Scientist: The target is avian (Neognathae) colony stimulating factor 3: MCFLTRGLALLLGVLLWQALHGAPLTELSGDQDFQLFLQRNLEFTRKIRGDVAALQRVVCDTLQLCKEDELVLVRQDLDIAQAPLEQCHKRTFQAETCFSQIRAGLHIYHSSLATIQALLPGHTGLVETLQLDMANLSSNIQQQMDDLGLATVTYPTENQDPLPTFSSNFHHQVGGFFILANFQRFLETAYRALRHLTSL

The starting minibinder is: MEFIIVEVEVAAEEFRKGKISKEEILEKLRKAIEESKGDGFRFILISEKGKVRLIFPKEKAEEGLKLFEKRLEELEKEEEQ

Folding the sequences together gives this model.
């Protein structure tokens, strides 16, 4: 009687701990569906990075804003949104939190692309394609989190955030430059996190 | 409100050949800042490795000149290698 009670309590404690923390990474390493999800979305992330790079080239070619170190004196004057990916770095990696941070950041940058659309009206098609691809990546991650029983946040399909205001055309152009630079770094970190998961 | 960017180009070749000193370059840039009615500046250093651009608003002119001086000093070090 006493030994059965102790064994049941330990088993329930382990089950409760697992339910509160989600699936361990070791349980995902052999899952073929999870590996397919990762490989598919590594390719998709690379495509999105390419689209951002194309917009960065347009900004460089048409506005002569090409390198961040040319703008160090104005960076502090701009309150440009950054989306943290702290739990996506190898030293602090946590898969559930990392996926949530990627989705939160995709939402933030999706809103920020309205600034790019206003800045580059001749490239609306590229911006709209990028926004669609970002929404699809977010949806893929949400679906995978749902399949794993992880908590997810639902984002509206249409962003209602107001456009940031800039004090001048110069600051609008520099703001657009930093949005794209920040987003490119965000995508590099997200890509490396997905790749890290493939080799566990 | 109207915002005016003044561009000034500096050719590194003359600096590297010793035909113009760092101090002469910085004085020309300082005069451009003082005499211009621009709201900001784009200083461009043209070298064999490409163009280096430094962009700043007028209220950061002192910091802009100091950073441009540092870029010129970096160019001198590249010549020594």
């Amino acid at each position: 009687m006493c030994f059965l009670t102790r064994g049941l309590a330990l088993l329930l404690g382990v089950l409760l701990w697992q339910a509160l923390h989600g699936a361990p990474l070791t349980e995902l390493s052999g899952d073929q569906d999870f590996q397919l999800f990762l490989q598919r979305n590594l390719e998709f992330t690379r495509k999105i990075r390419g689209d951002v790079a194309a917009l960065q080239r347009v900004v460089c070619d048409t506005l002569q804003l090409c390198k961040e170190d040319e703008l160090v004196l104005v960076r502090q004057d701009l309150d440009i949104a950054q989306a943290p990916l702290e739990q996506c770095h190898k030293r602090t990696f946590q898969a559930e939190t990392c996926f949530s941070q990627i989705r939160a950041g995709l939402h933030i940058y999706h809103s920020s692309l309205a600034t790019i659309q206003a800045l580059l009206p001749g490239h609306t098609g590229l911006v709209e394609t990028l926004q669609l691809d970002m929404a699809n990546l977010s949806s893929n991650i949400q679906q995978q989190m749902d399949d794993l029983g992880l908590a997810t946040v639902t984002y509206p399909t249409e962003n209602q955030d107001p456009l940031p205001t800039f004090s001048s055309n110069f600051h609008h152009q520099v703001g657009g430059f930093f949005i794209l630079a920040n987003f490119q770094r965000f995508l590099e970190t997200a890509y490396r996190a997905l790749r890290h998961l493939t080799s566990l | 409100m109207e915002f005016i960017i003044v561009e000034v180009e500096v050719a590194a070749e003359e600096f590297r050949k010793g035909k113009i000193s760092k101090e002469e370059i910085l004085e020309k840039l300082r005069k451009a800042i003082e005499e211009s009615k621009g709201d900001g500046f784009r200083f461009i250093l043209i070298s064999e490795k490409g163009k280096v651009r430094l962009i700043f608003p007028k209220e950061k002119a002192e910091e802009g000149l100091k950073l441009f001086e540092k870029r010129l000093e970096e160019l001198e070090k590249e010549e020594e290698q």

Colleague: Every structure and binding outcome here is a computed prediction, not a measurement.

Scientist: Does G64A, in the binder's third helix, loosen its hold on the target?

Colleague: With Gly64 there is no reliable pose to read contacts from. The predicted hold becomes firmer, so this is now the working design. Ala64 only grazes target Leu73, and may help mainly by steadying the helix.

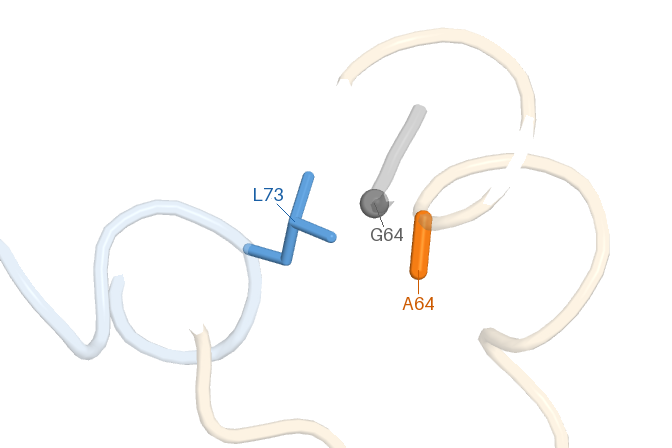
G64A near target Leu73, with the old side chain gray, the new one orange and target residues blue. Dashes in these pictures mark polar contacts in a single prediction; some don't hold up in repeat predictions, and the text doesn't count them.

Scientist: Where does D39S with I55K stand? Binder loop residue Asp39 brushes target Phe170. Ile55, on the third strand, rests against target Glu70, Leu71 and Phe170, and pairs backbones with Glu70 through a hydrogen bond.

Colleague: Far behind in the prediction, with no dependable pose. Burying lysine's charge among hydrophobic residues is a plausible cause, though D39S could contribute.

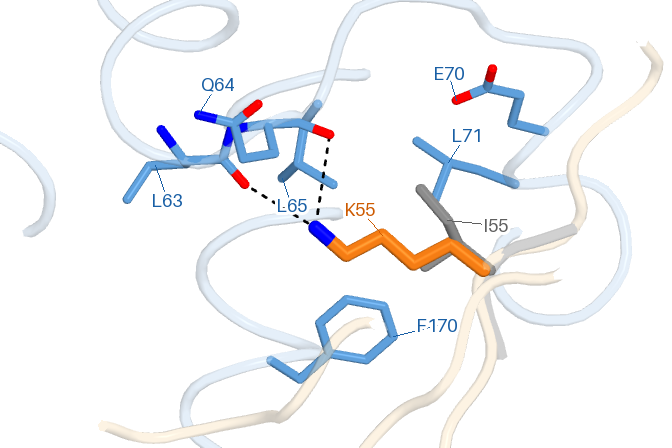
I55K with target Glu70, Leu71, Phe170 and their neighbors.

Scientist: Does E2S make a weaker binder? Its loop residue Glu2 skims target Asn169 and Gln173.

Colleague: Not weaker, just equivalent as modelled, so Glu2 stays. Serine skims the same residues, suggesting this position contributes little.

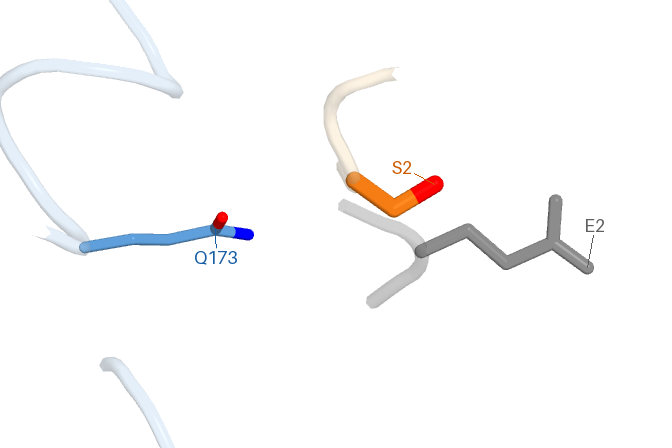
E2S beside target Gln173.

Scientist: Is F3Q an improvement? Binder loop residue Phe3 lies against target Phe170 and Gln173.

Colleague: No, it's predicted to be on par, and Phe3 stays. Gln3 just reaches target Leu63 and Gln64, while binder Ile55 gains packing against target Leu65, perhaps compensating.

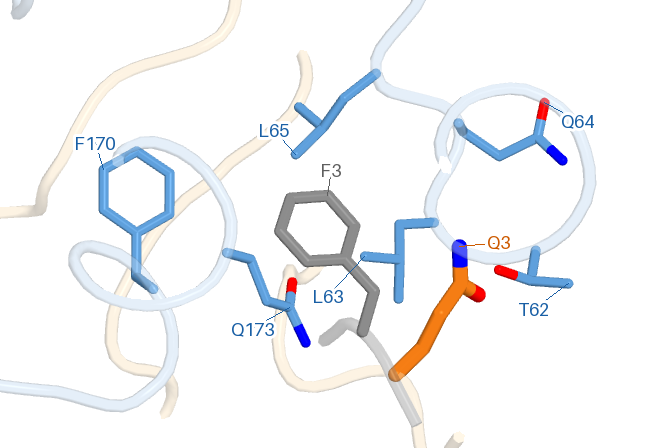
F3Q among target residues including Leu63, Gln64, Phe170 and Gln173.

Scientist: Does G40V reduce the hold? Gly40, on the binder's second strand, hardly meets target Phe170.

Colleague: No, the computed hold tightens, and G40V joins the working design. Valine sits against Phe170 and suits a strand, either of which may help. Binder Pro57 loses its packing with target His171.

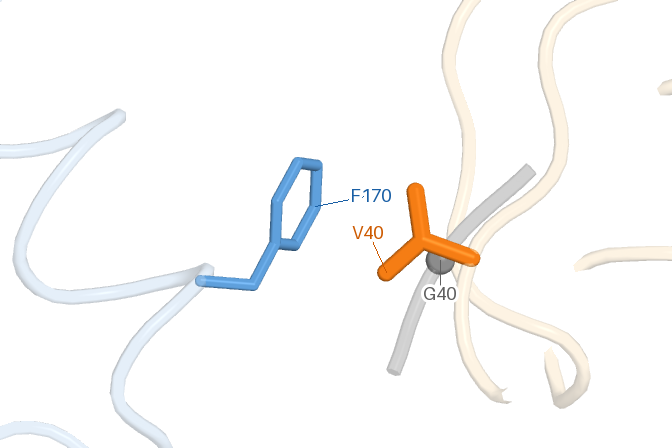
G40V beside target Phe170.

Scientist: Where does L54A with P57I fall? On the binder's third strand, Leu54 contacts target Leu73 and Pro57 contacts target Phe170.

Colleague: Far behind the working design in predicted binding, without a credible pose. Trimming leucine may cost hydrophobic contact, and replacing proline may reshape the backbone, but their effects can't be separated.

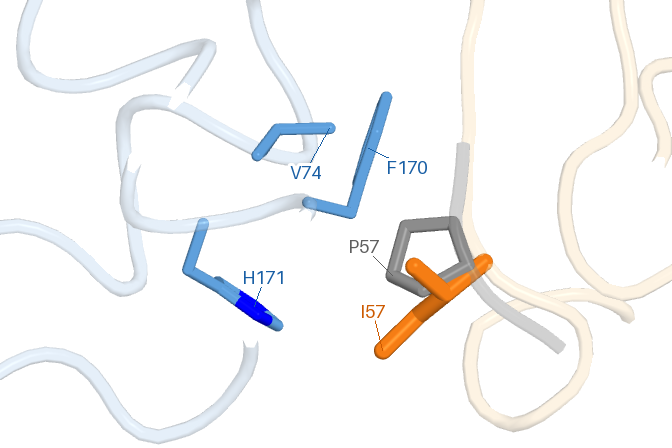
P57I with target Val74, Phe170 and His171.

Scientist: Do V40L and K60M weaken binding? Binder Val40 leans on target Phe170, and binder loop residue Lys60 forms a salt bridge with target Asp77.

Colleague: Yes, predicted binding is much weaker and the pose uncertain. Methionine cannot form that bridge, and leucine might crowd Phe170. Either could be responsible.

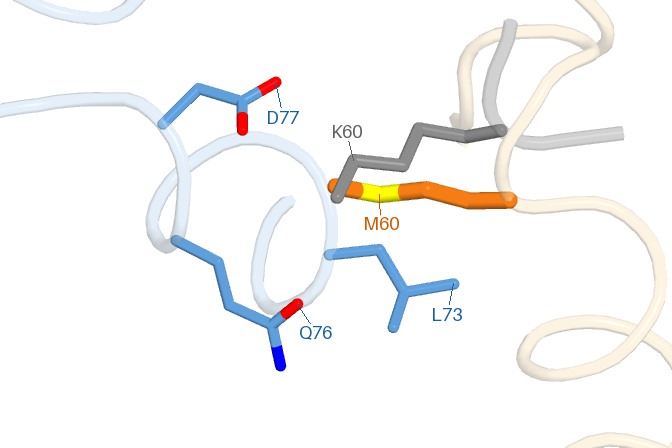
K60M with target Leu73, Gln76 and Asp77.

Scientist: Does F3R improve on the working design? It replaces the binder ring lying against target Phe170 and Gln173.

Colleague: No, it's computed to be on par, and isn't kept. Arg3 still packs against Phe170, perhaps using its long stem in place of the ring.

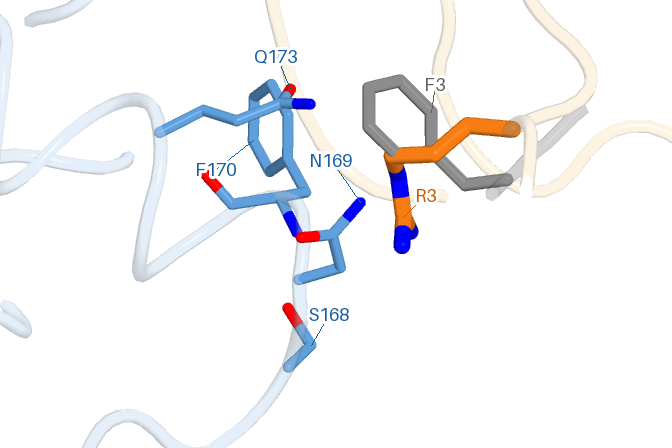
F3R with target Ser168, Asn169, Phe170 and Gln173.

Scientist: Do R42Q and I55F loosen the hold? Arg42, on the binder's second strand, packs against and hydrogen-bonds to target Gln64. Binder Ile55 pairs backbones with target Glu70 and touches Leu71 and Phe170.

Colleague: No, the predicted hold is about the same, and neither is adopted. Gln42 makes no lasting contact, while Phe55 keeps the backbone bond and covers target Leu65, Glu70, Leu71 and Phe170. Binder Phe56 gains contact with target Leu73, but binder Glu59 nears the like-charged target Asp77. Gains and losses may cancel.

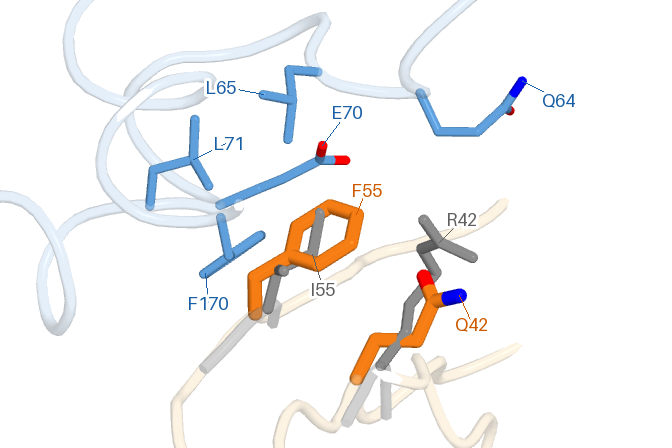
I55F and R42Q with target Gln64, Leu65, Glu70, Leu71 and Phe170.

Scientist: Where does M1D with F3L stand? Binder Met1 has no persistent contact, and Phe3 rests on target Phe170 and Gln173.

Colleague: Ahead in predicted binding, so both enter the working design. Asp1 makes a backbone hydrogen bond to target Asn169, and Leu3 keeps the Phe170 contact. Together they may seat the binder's opening loop better.

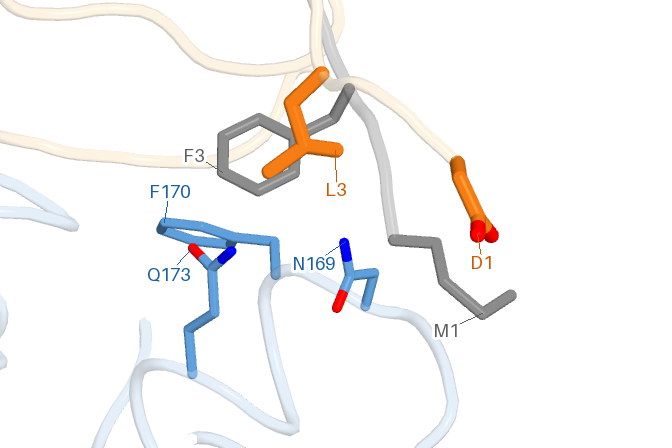
F3L and M1D with target Asn169, Phe170 and Gln173.

Scientist: Does D1M with L3I make a weaker binder? These replace the residues meeting target Asn169 and Phe170, respectively.

Colleague: Yes, weaker as modelled, so the variant is dropped. Met1 only brushes Asn169, while Ile3 packs against Asn169 and Phe170. Binder Arg53 gains a salt bridge to target Glu70, but binder Arg42 and Lys60 lose packing against target Gln64 and Leu73, respectively. The losses may outweigh the gains.

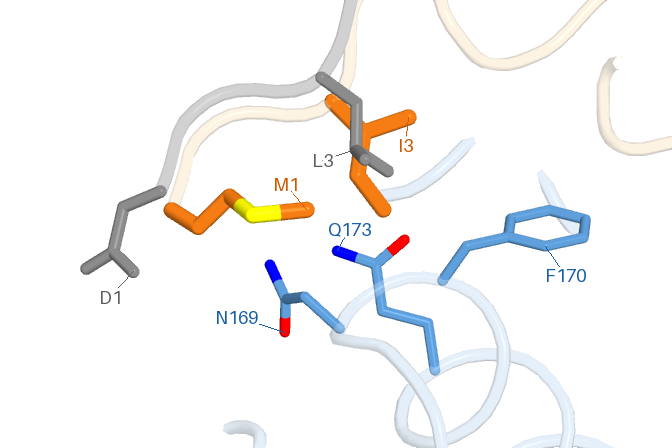
L3I and D1M with target Asn169, Phe170 and Gln173.

Scientist: Is I5Y an improvement? Ile5, on the binder's first strand, has no consistent target contact.

Colleague: No, it's predicted to be on par, so Ile5 stays. Tyr5 hydrogen-bonds to target Gln173, perhaps gaining little over bonding with water.

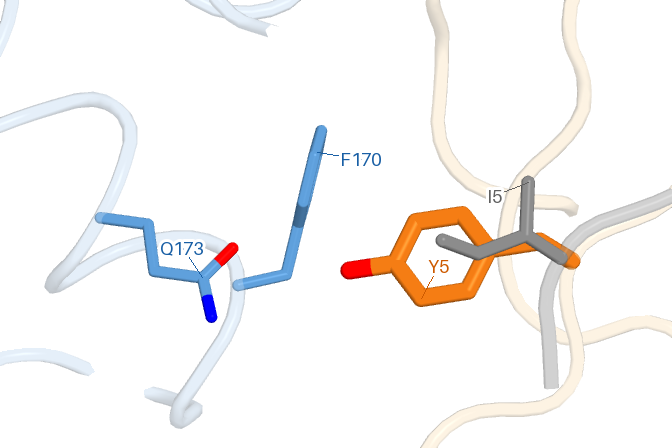
I5Y with target Phe170 and Gln173.

Scientist: Does L3I alone reduce the hold? Binder Leu3 sits against target Phe170.

Colleague: No, the computed hold is essentially unaffected, and Leu3 stays. Ile3 adds packing with target Asn169, while binder Lys60 loses its packing with target Leu73, possibly an even trade. This points to D1M in the earlier setback, at least alongside Ile3.

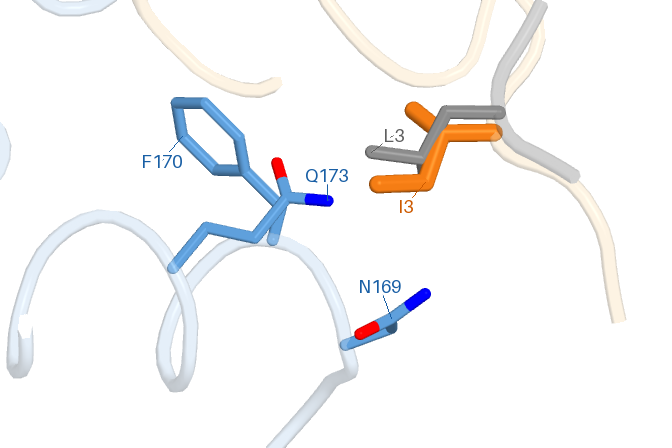
L3I with target Asn169, Phe170 and Gln173.

Scientist: Where do L3I and I5Y stand together? Binder Leu3 touches target Phe170, and Ile5 has no stable target partner.

Colleague: Ahead in the prediction, and both are carried forward. Ile3 packs against target Asn169 and Phe170, and Tyr5 hydrogen-bonds to Gln173. Neither helps alone, so they may position each other. Binder Asp1 loses its backbone bond to Asn169, which therefore seems dispensable here.

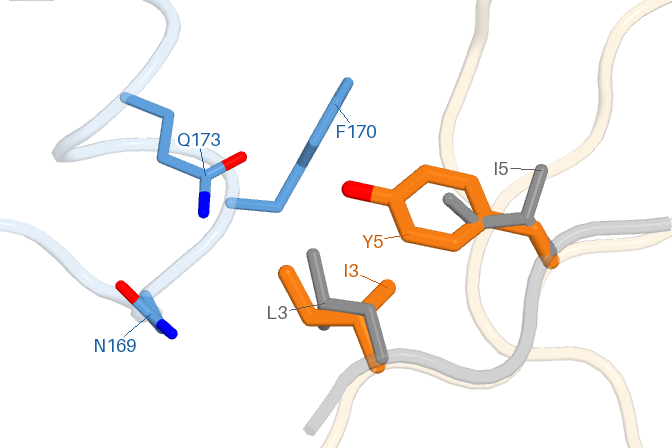
L3I and I5Y with target Asn169, Phe170 and Gln173.

Scientist: Does I3R weaken binding? Binder Ile3 nestles against target Asn169 and Phe170.

Colleague: Yes, predicted binding is far weaker, so Ile3 stays. Arg3 merely grazes target Leu63 and Gln173, binder Tyr5 gains a hydrogen bond to Leu63's backbone, and binder Phe56 comes off target Leu73. Arginine is tolerated in the earlier F3R variant, so the cost probably depends on its neighbors, now Asp1 and Tyr5.

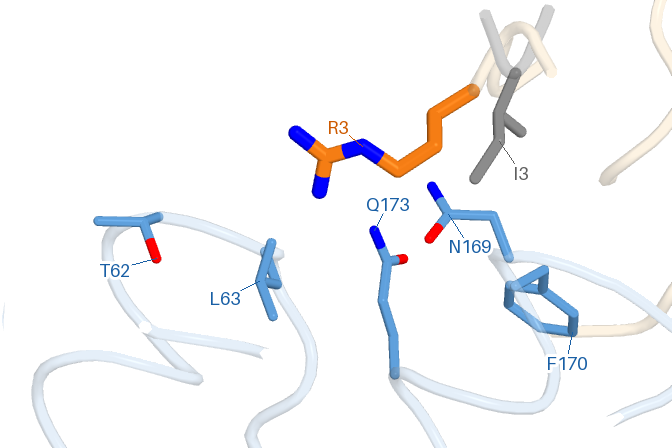
I3R with target Thr62, Leu63, Asn169, Phe170 and Gln173.

Scientist: Is R42M with F56L an improvement? Binder Arg42 packs against and hydrogen-bonds to target Gln64, and Phe56, on the third strand, covers target Leu73.

Colleague: No, it's a large predicted step backward. Met42 keeps the packing without the hydrogen bond, Leu56 only skims target Val74 and Phe170, and binder Leu54 also loses Leu73. Uncovering Leu73, losing the bond, or both could explain it.

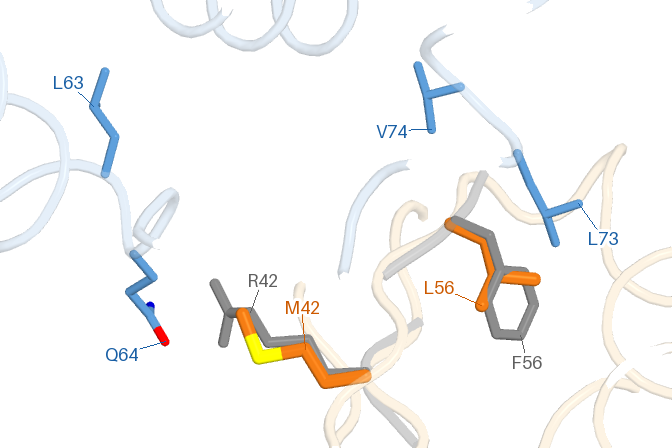
R42M and F56L with target Leu63, Gln64, Leu73 and Val74.

Scientist: Which design comes out best overall?

Colleague: The one carrying M1D, F3I, I5Y, G40V and G64A. It has a confidently modelled interface and is predicted to bind far better than the start: DEIIYVEVEVAAEEFRKGKISKEEILEKLRKAIEESKGDVFRFILISEKGKVRLIFPKEKAEEALKLFEKRLEELEKEEEQ

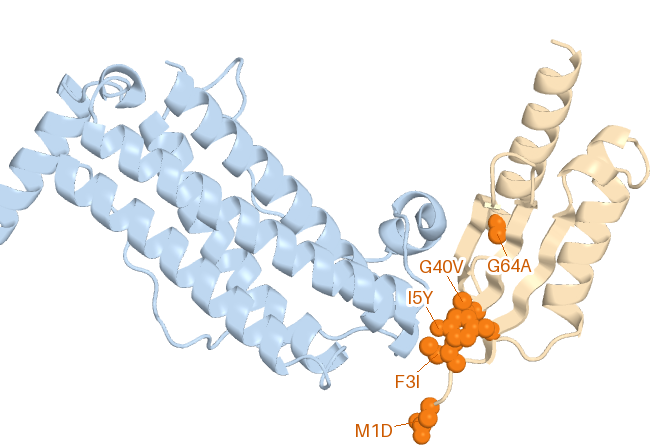
The final complex, with the target pale blue, the binder pale orange and side chains that differ from the start as orange spheres.

Scientist: What does this target want from a binder?

Colleague: The predictions favor hydrophobic cover for target Phe170 and Leu73. Branched binder residues Ile3, Val40 and Ile55 meet Phe170, while Leu54, Phe56 and Leu67 meet Leu73. Ile55 also pairs backbones with target Glu70, and alanine is preferred to glycine at binder position 64.

Around that core, they favor matched polar partners: binder Tyr5 with target Gln173, Arg42 with target Gln64 and Glu63 with target Gln76, plus positive Arg53 and Lys60 opposite target Glu70 and Asp77.

They argue against arginine at binder position 3 once Asp1 and Tyr5 are present. Charge at 55, smaller side chains at 54 or 56, and losing Pro57 or Lys60 also look risky, though that evidence comes only from paired mutations. Positions 3 and 5 are best chosen together, since isoleucine and tyrosine bring a predicted gain only as a pair.